Nanobody variants against an archaeal thioredoxin

The target is a thioredoxin from Archaea, with this sequence: MLIGWGRSSVLGGILGKVVDTGDTDFELTTKSDEWVLADFWAPWCGPCRMVAPVLSQIAEEREITIAKVNTDVNPLTSGRFSIRGIPALILFRDGEVVDRMTGAMPKQSMDSWLDKHMS

The starting binder is this nanobody (VHH), numbered sequentially along the chain and not by an antibody scheme: QVQLVESGGGLVQAGGSLRLSCAASGFTSSTVAMAWFRRAPGKEREFVAAINLRDGETFYTDSVKGRFTISRDHAKNTVSLQMNSLRPEDTAVYYCAAGVLNSNGGIEIKYWGQGTRVTVSA

Folding the sequences together gives this model.
Amino acid sequence: MLIGWGRSSVLGGILGKVVDTGDTDFELTTKSDEWVLADFWAPWCGPCRMVAPVLSQIAEEREITIAKVNTDVNPLTSGRFSIRGIPALILFRDGEVVDRMTGAMPKQSMDSWLDKHMS
Amino acid sequence: QVQLVESGGGLVQAGGSLRLSCAASGFTSSTVAMAWFRRAPGKEREFVAAINLRDGETFYTDSVKGRFTISRDHAKNTVSLQMNSLRPEDTAVYYCAAGVLNSNGGIEIKYWGQGTRVTVSA
Repeated sequence: MLIGWGRSSVLGGILGKVVDTGDTDFELTTKSDEWVLADFWAPWCGPCRMVAPVLSQIAEEREITIAKVNTDVNPLTSGRFSIRGIPALILFRDGEVVDRMTGAMPKQSMDSWLDKHMS
Repeated sequence: QVQLVESGGGLVQAGGSLRLSCAASGFTSSTVAMAWFRRAPGKEREFVAAINLRDGETFYTDSVKGRFTISRDHAKNTVSLQMNSLRPEDTAVYYCAAGVLNSNGGIEIKYWGQGTRVTVSA
């Protein structure tokens, strides 16, 4: 977005959202919006902490739900998707997996990855 | 190859204390974290505590905060879990685990010990 802070801050508030989800409601969460990006993370994971602010920026800029799954307390969801390394990102469209990746990446790389599917 | 051996488990009354130790060998520069997990009878394995090996930062699951302390020995070959004010719900097999930074920038818990049993009686 090339719009200045004053002009877009009101109209361009948060286009998407960030939610916590897990074993009780993950499936419903992935079906609640057209685009959901699941972020599998844990508090002890340094790279996960580096990715978190990037995902928050993406939620401000795109109509996408960032669904955060703390793997420490959500073993069923983590097992369902065979999460081995974190951060793990899984992109859903209408509740179906579109793509996934593991590891931290800069915002530009993450934007490019999302653009392959969302544009 | 990383090898992890837990010790220090046993039977203890509620309110008591135990100290678990994890002897580790075979670490590489990609070994970045140590953690304790536990599995209670009939339950999934759950996270207890972790320590970042580079900066010493520690993390705990909510049910053990203020009661358990994870620490790294000066020898750098052991990680310990001091468990105070033990409760019957802390009864579990406790596993030491090691996290590896993969080439993709993710951390995977790749190595597990065989576990040490802790039983807390009422």

All structures and binding outcomes here are computed, and none is measured.

Candidate N104V — predicted effect: unfavorable for binding. N104 sits in the binder's CDR3 and rests against target T102. Valine keeps that contact, while binder framework residue E44 loses its contact with target L76. Valine is branched close to the backbone and lacks asparagine's polar amide, so this spot may prefer a polar or more flexible side chain. The starting design remains the parent sequence.

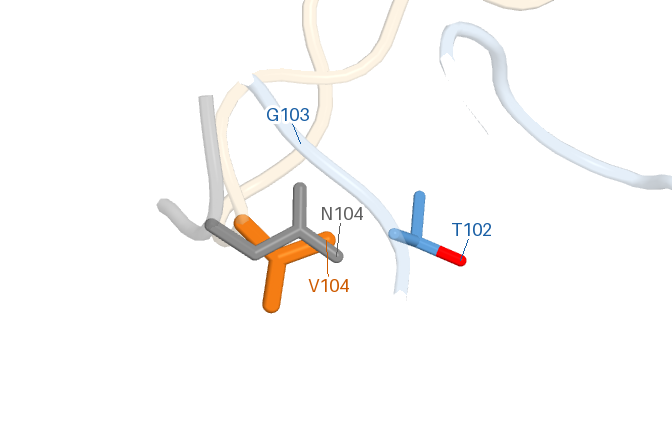
N104V beside target T102 and G103, with the old side chain in gray, the new one in orange and the target residues in blue. These views use one predicted model apiece and draw its polar contacts as dashes; the description keeps to bonds found in a majority of the models.

The F59R variant's predicted grip on the target is far looser than before. In the parent sequence, F59 of CDR2 lies against target P43 and W44, whose rings make good partners for a flat, nonpolar side chain. With arginine there, the binder cannot be placed reliably on the target. A flexible, charged side chain is probably a poor substitute on this hydrophobic patch, and the change is dropped.

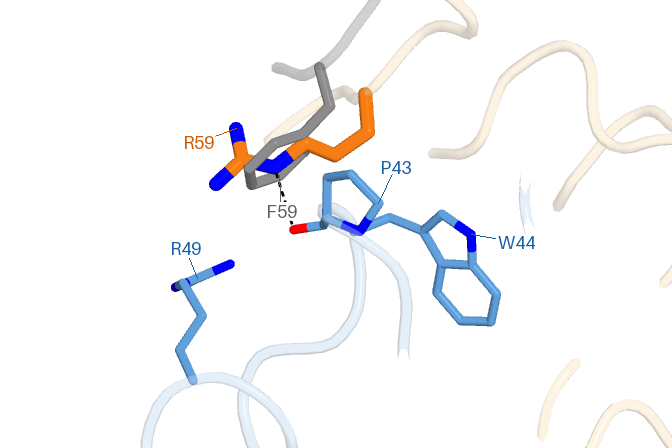
F59R with target P43, W44 and R49.

For binding to the target, L101F+G105R is predicted to be detrimental. Both changes are in CDR3. Binder position 101 only grazes target P47, whether it holds leucine or phenylalanine. Binder G105 lightly brushes target P47, P87, G103 and A104, whereas arginine forms hydrogen bonds to the backbone of target A104, including one from its own backbone. These added bonds do not explain the setback, and neither change can be singled out as its cause. Neither is kept.

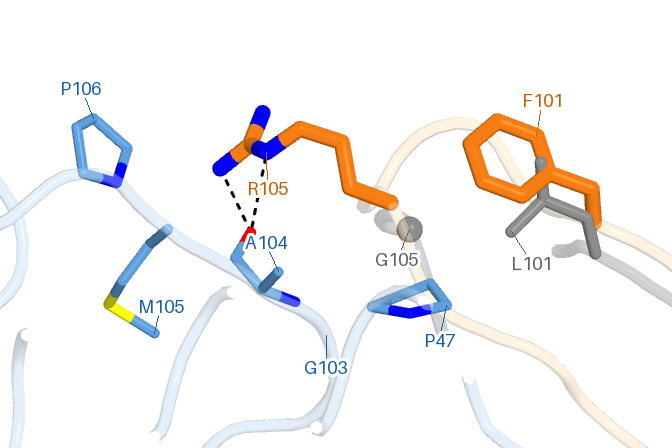
L101F+G105R with target P47, G103, A104, M105 and P106.

The computed affinity of the F59L variant, set against the parent sequence, comes out far behind. Phenylalanine's packing against target P43 and W44 gives way to a complex with no dependable arrangement. Leucine is nonpolar too, so hydrophobicity alone appears insufficient at this CDR2 position, and the shape of the ring may matter. The binder keeps F59.

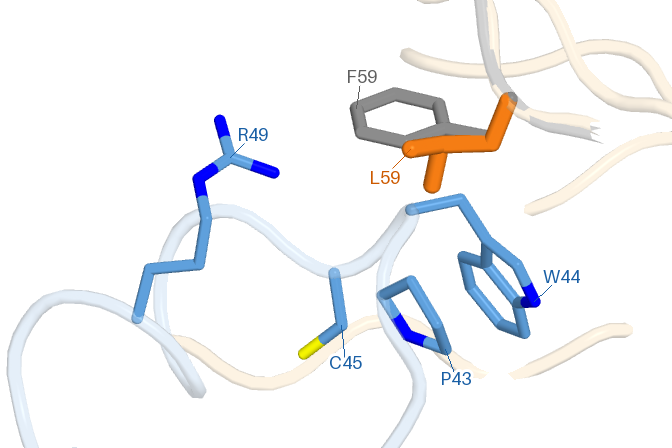
F59L laid onto the parent sequence's pose, with target P43, W44, C45 and R49.

For the G105I variant, the modelled interface with the target binds far worse. The CDR3 glycine sits just within reach of target P47, P87, G103 and A104, and with isoleucine the binder's position becomes uncertain. Glycine takes up little room and allows backbone angles that other residues resist. Either property could matter here, which would also fit the result for the earlier candidate containing G105R. Glycine stays.

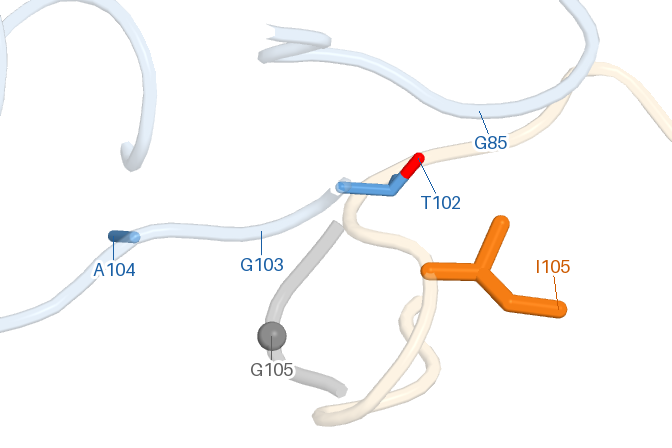
G105I laid onto the parent sequence's pose, with target G85, T102, G103 and A104.

Candidate I107V+I109F — predicted effect: favorable for binding. In CDR3, I107 packs against target W44, C45 and P47 and shares a backbone hydrogen bond with target I86. The shorter valine keeps all of this except the C45 contact. Binder position 109 leans on target W44 both before and after. Trimming one side chain while enlarging the other may seat the loop better around the tryptophan, though the gain can be credited only to the pair. This candidate becomes the parent sequence.

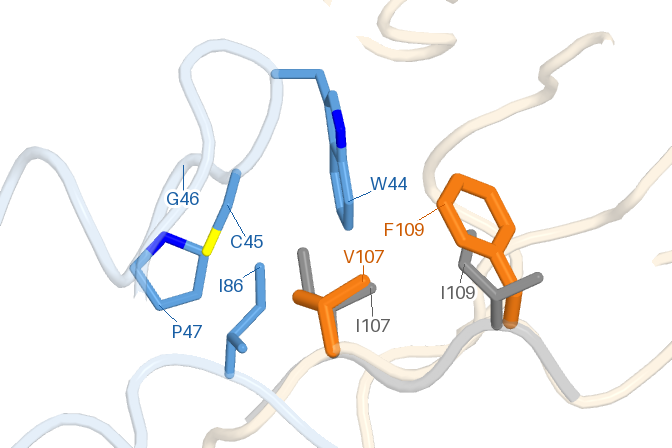
I107V+I109F with target W44, C45, G46, P47 and I86.

The F109L variant's modelled grip on the target is about as tight as before. Leucine meets target W44 as phenylalanine does, and binder V107 picks up a contact with target C45. An aromatic ring therefore seems optional at this CDR3 position, where another large nonpolar side chain can serve. With no clear gain, the parent sequence keeps F109.

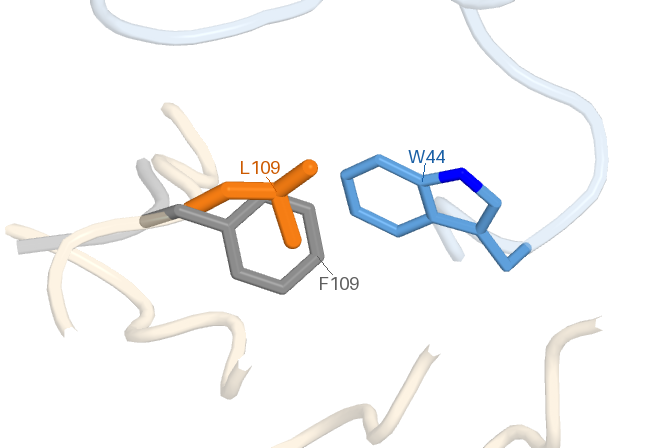
F109L with target W44.

For binding to the target, E57Q is expected to be roughly neutral. E57 of CDR2 forms a salt bridge with target R49, while glutamine, similar in size but uncharged, makes only glancing contact with it. The bridge apparently adds little, perhaps because pairing two charges barely repays the cost of taking water away from them. E57 is retained.

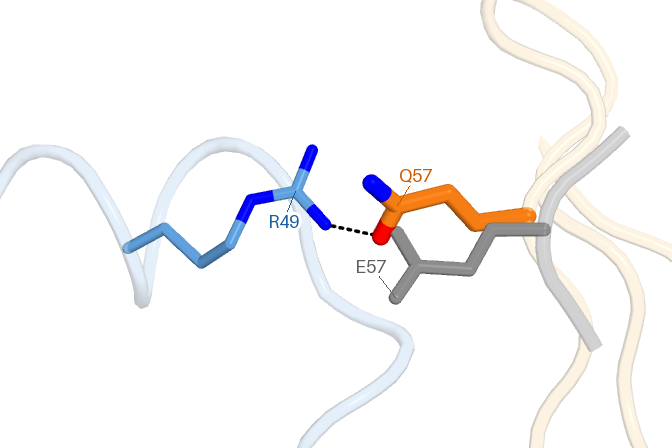
E57Q with target R49.

The predicted affinity of the V107T variant, set against the parent sequence, comes out far behind. Threonine preserves the backbone hydrogen bond to target I86 and the contact with target W44, but loses valine's packing against target P47. Elsewhere, binder E44 gains a contact with target P75. Threonine and valine have nearly the same shape, so the likely problem is a hydroxyl replacing a methyl where CDR3 meets a nonpolar surface. Valine is kept.

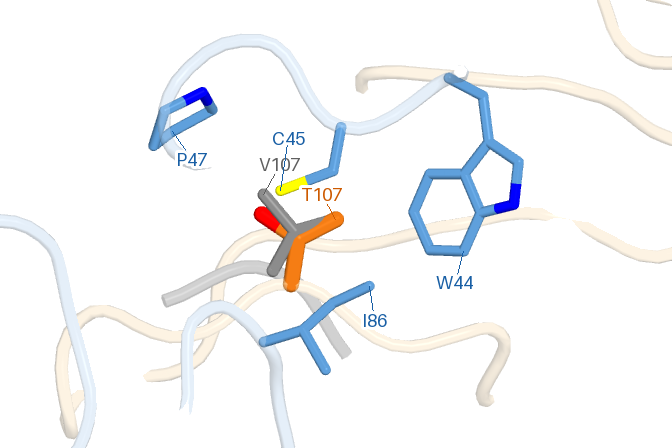
V107T with target W44, C45, P47 and I86.

For the F59P variant, the interface with the target is predicted to bind worse. Proline still rests on target P43 and W44, and the penalty is smaller than with arginine or leucine. Its compact ring may reproduce part of phenylalanine's packing while offering less surface and constraining the CDR2 backbone. The change is not carried forward.

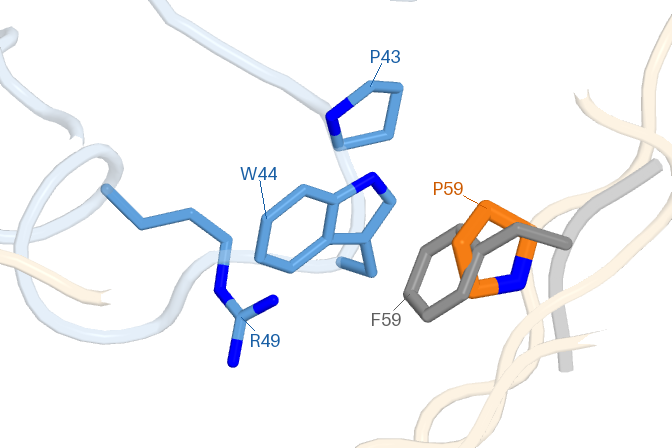
F59P with target P43, W44 and R49.

Candidate F59I — predicted effect: strongly unfavorable for binding. Without the CDR2 phenylalanine against target P43 and W44, no trustworthy binding geometry emerges. Isoleucine thus behaves like leucine, supporting the idea that this patch suits a ring, especially a broad aromatic one, better than a branched aliphatic chain. The parent sequence is unchanged.

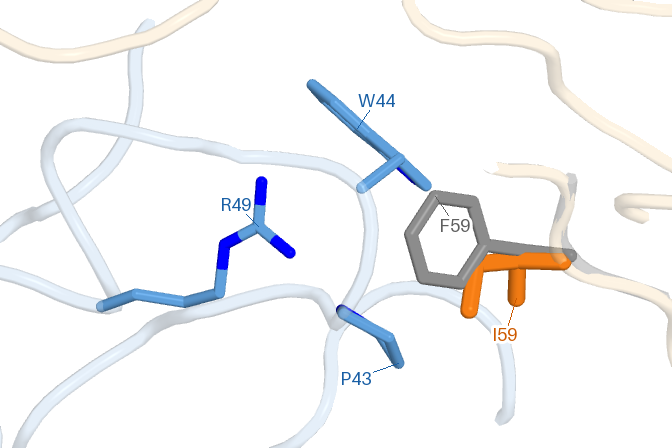
F59I laid onto the parent sequence's pose, with target P43, W44 and R49.

The A33L variant's computed grip on the target is tighter than before. A33 in CDR1 scarcely reaches target W44, whereas the longer leucine packs against it. Binder A50 in CDR2 gives up its own contact with that tryptophan, and binder E44 gains one with target P75. Leucine plausibly fills a gap beside the indole ring and covers it better than either alanine could. A33L joins the parent sequence.

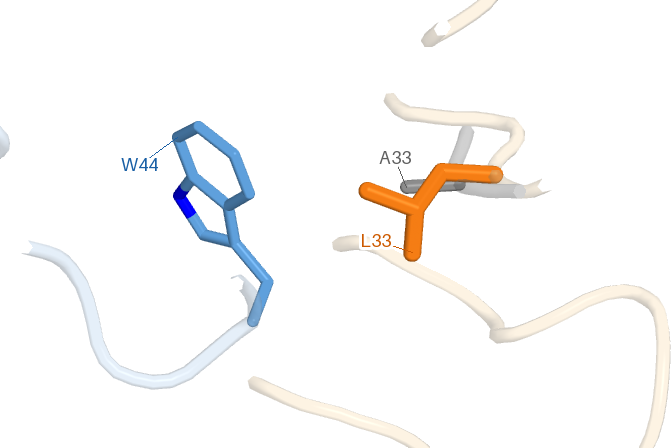
A33L with target W44.

For binding to the target, E57W is predicted to be detrimental. The salt bridge from CDR2 to target R49 disappears, and tryptophan finds no lasting contact in return. Because glutamine gives up the same bridge at no clear cost, the penalty more likely comes from placing a bulky, largely nonpolar ring at this position. The change is discarded.

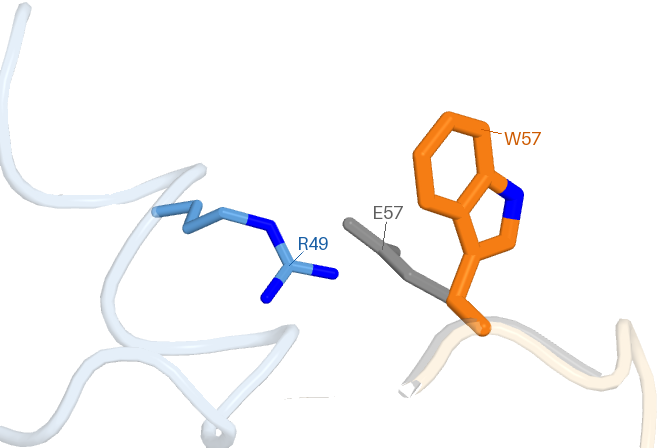
E57W with target R49.

The modelled affinity of the G106S variant, set against the parent sequence, comes out ahead. G106 in CDR3 only skims target I86, P87 and G103, while serine settles against target G85 and I86. Nearby, binder N104 gains hydrogen bonds to the backbones of target T102 and A104, and elsewhere binder E44 loses its contact with target P75. A small side chain may both add packing and steady the loop in a shape suited to those bonds. G106S is carried forward.

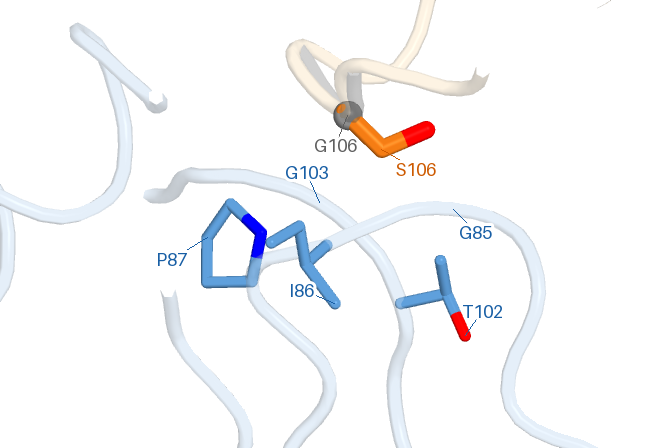
G106S with target G85, I86, P87, T102 and G103.

For the N104E variant, the interface with the target is predicted to bind about the same. Glutamate keeps the backbone-to-backbone hydrogen bond from CDR3 to target A104, and it packs against target T102 where asparagine makes a hydrogen bond. Binder E44 regains its contact with target P75. A bond made through the backbone needs no particular side chain, which may explain the tolerance, although the earlier valine result suggests limits. The parent sequence keeps N104.

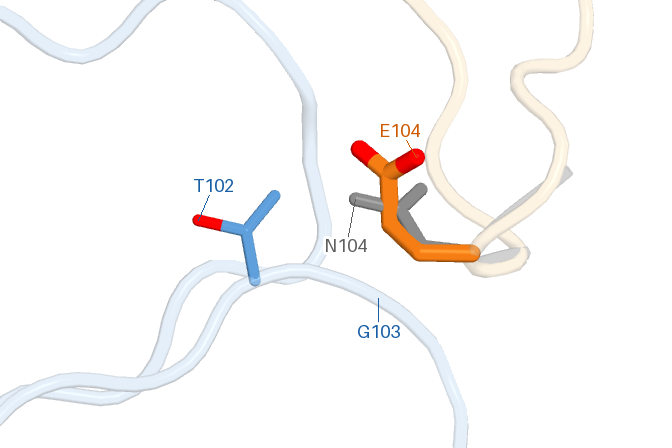
N104E with target T102 and G103.

The best design overall is A33L+G106S+I107V+I109F. It is predicted to bind far better than the starting design, and its interface is modelled with confidence. Its sequence is: QVQLVESGGGLVQAGGSLRLSCAASGFTSSTVLMAWFRRAPGKEREFVAAINLRDGETFYTDSVKGRFTISRDHAKNTVSLQMNSLRPEDTAVYYCAAGVLNSNGSVEFKYWGQGTRVTVSA

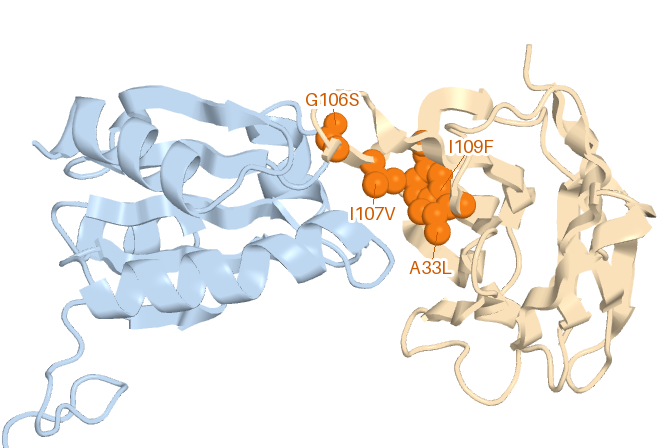
The whole final complex, with the target in pale blue, the binder in pale orange and the side chains that differ from the start as orange spheres.

The predictions favor a binder that surrounds target W44 with nonpolar side chains: L33 from CDR1, F47 from the framework, F59 from CDR2, and V107 and F109 from CDR3. Binder position 59, which also covers target P43, does best with phenylalanine among the residues tried. Position 107 calls for a nonpolar side chain such as valine that reaches target P47, position 33 prefers leucine to alanine, and position 109 accepts phenylalanine or leucine. Binder F47 also meets target D72, and binder E108 lies against target R84 and G85, but neither is varied, so their preferences are unknown.

The predictions also favor a CDR3 that hydrogen-bonds to the target's backbone at I86, T102 and A104. On the binder, that goes with asparagine or glutamate at 104, glycine at 105 and serine at 106, with the T102 bond apparently dispensable. Binder position 57 does about equally well with glutamate or glutamine, so the salt bridge to target R49 looks optional too. The binder changes that the predictions argue against most strongly are arginine or a branched aliphatic residue at 59, isoleucine at 105 and threonine at 107. Less severe, but still best avoided, are proline at 59, tryptophan at 57, valine at 104 and the L101F+G105R pair.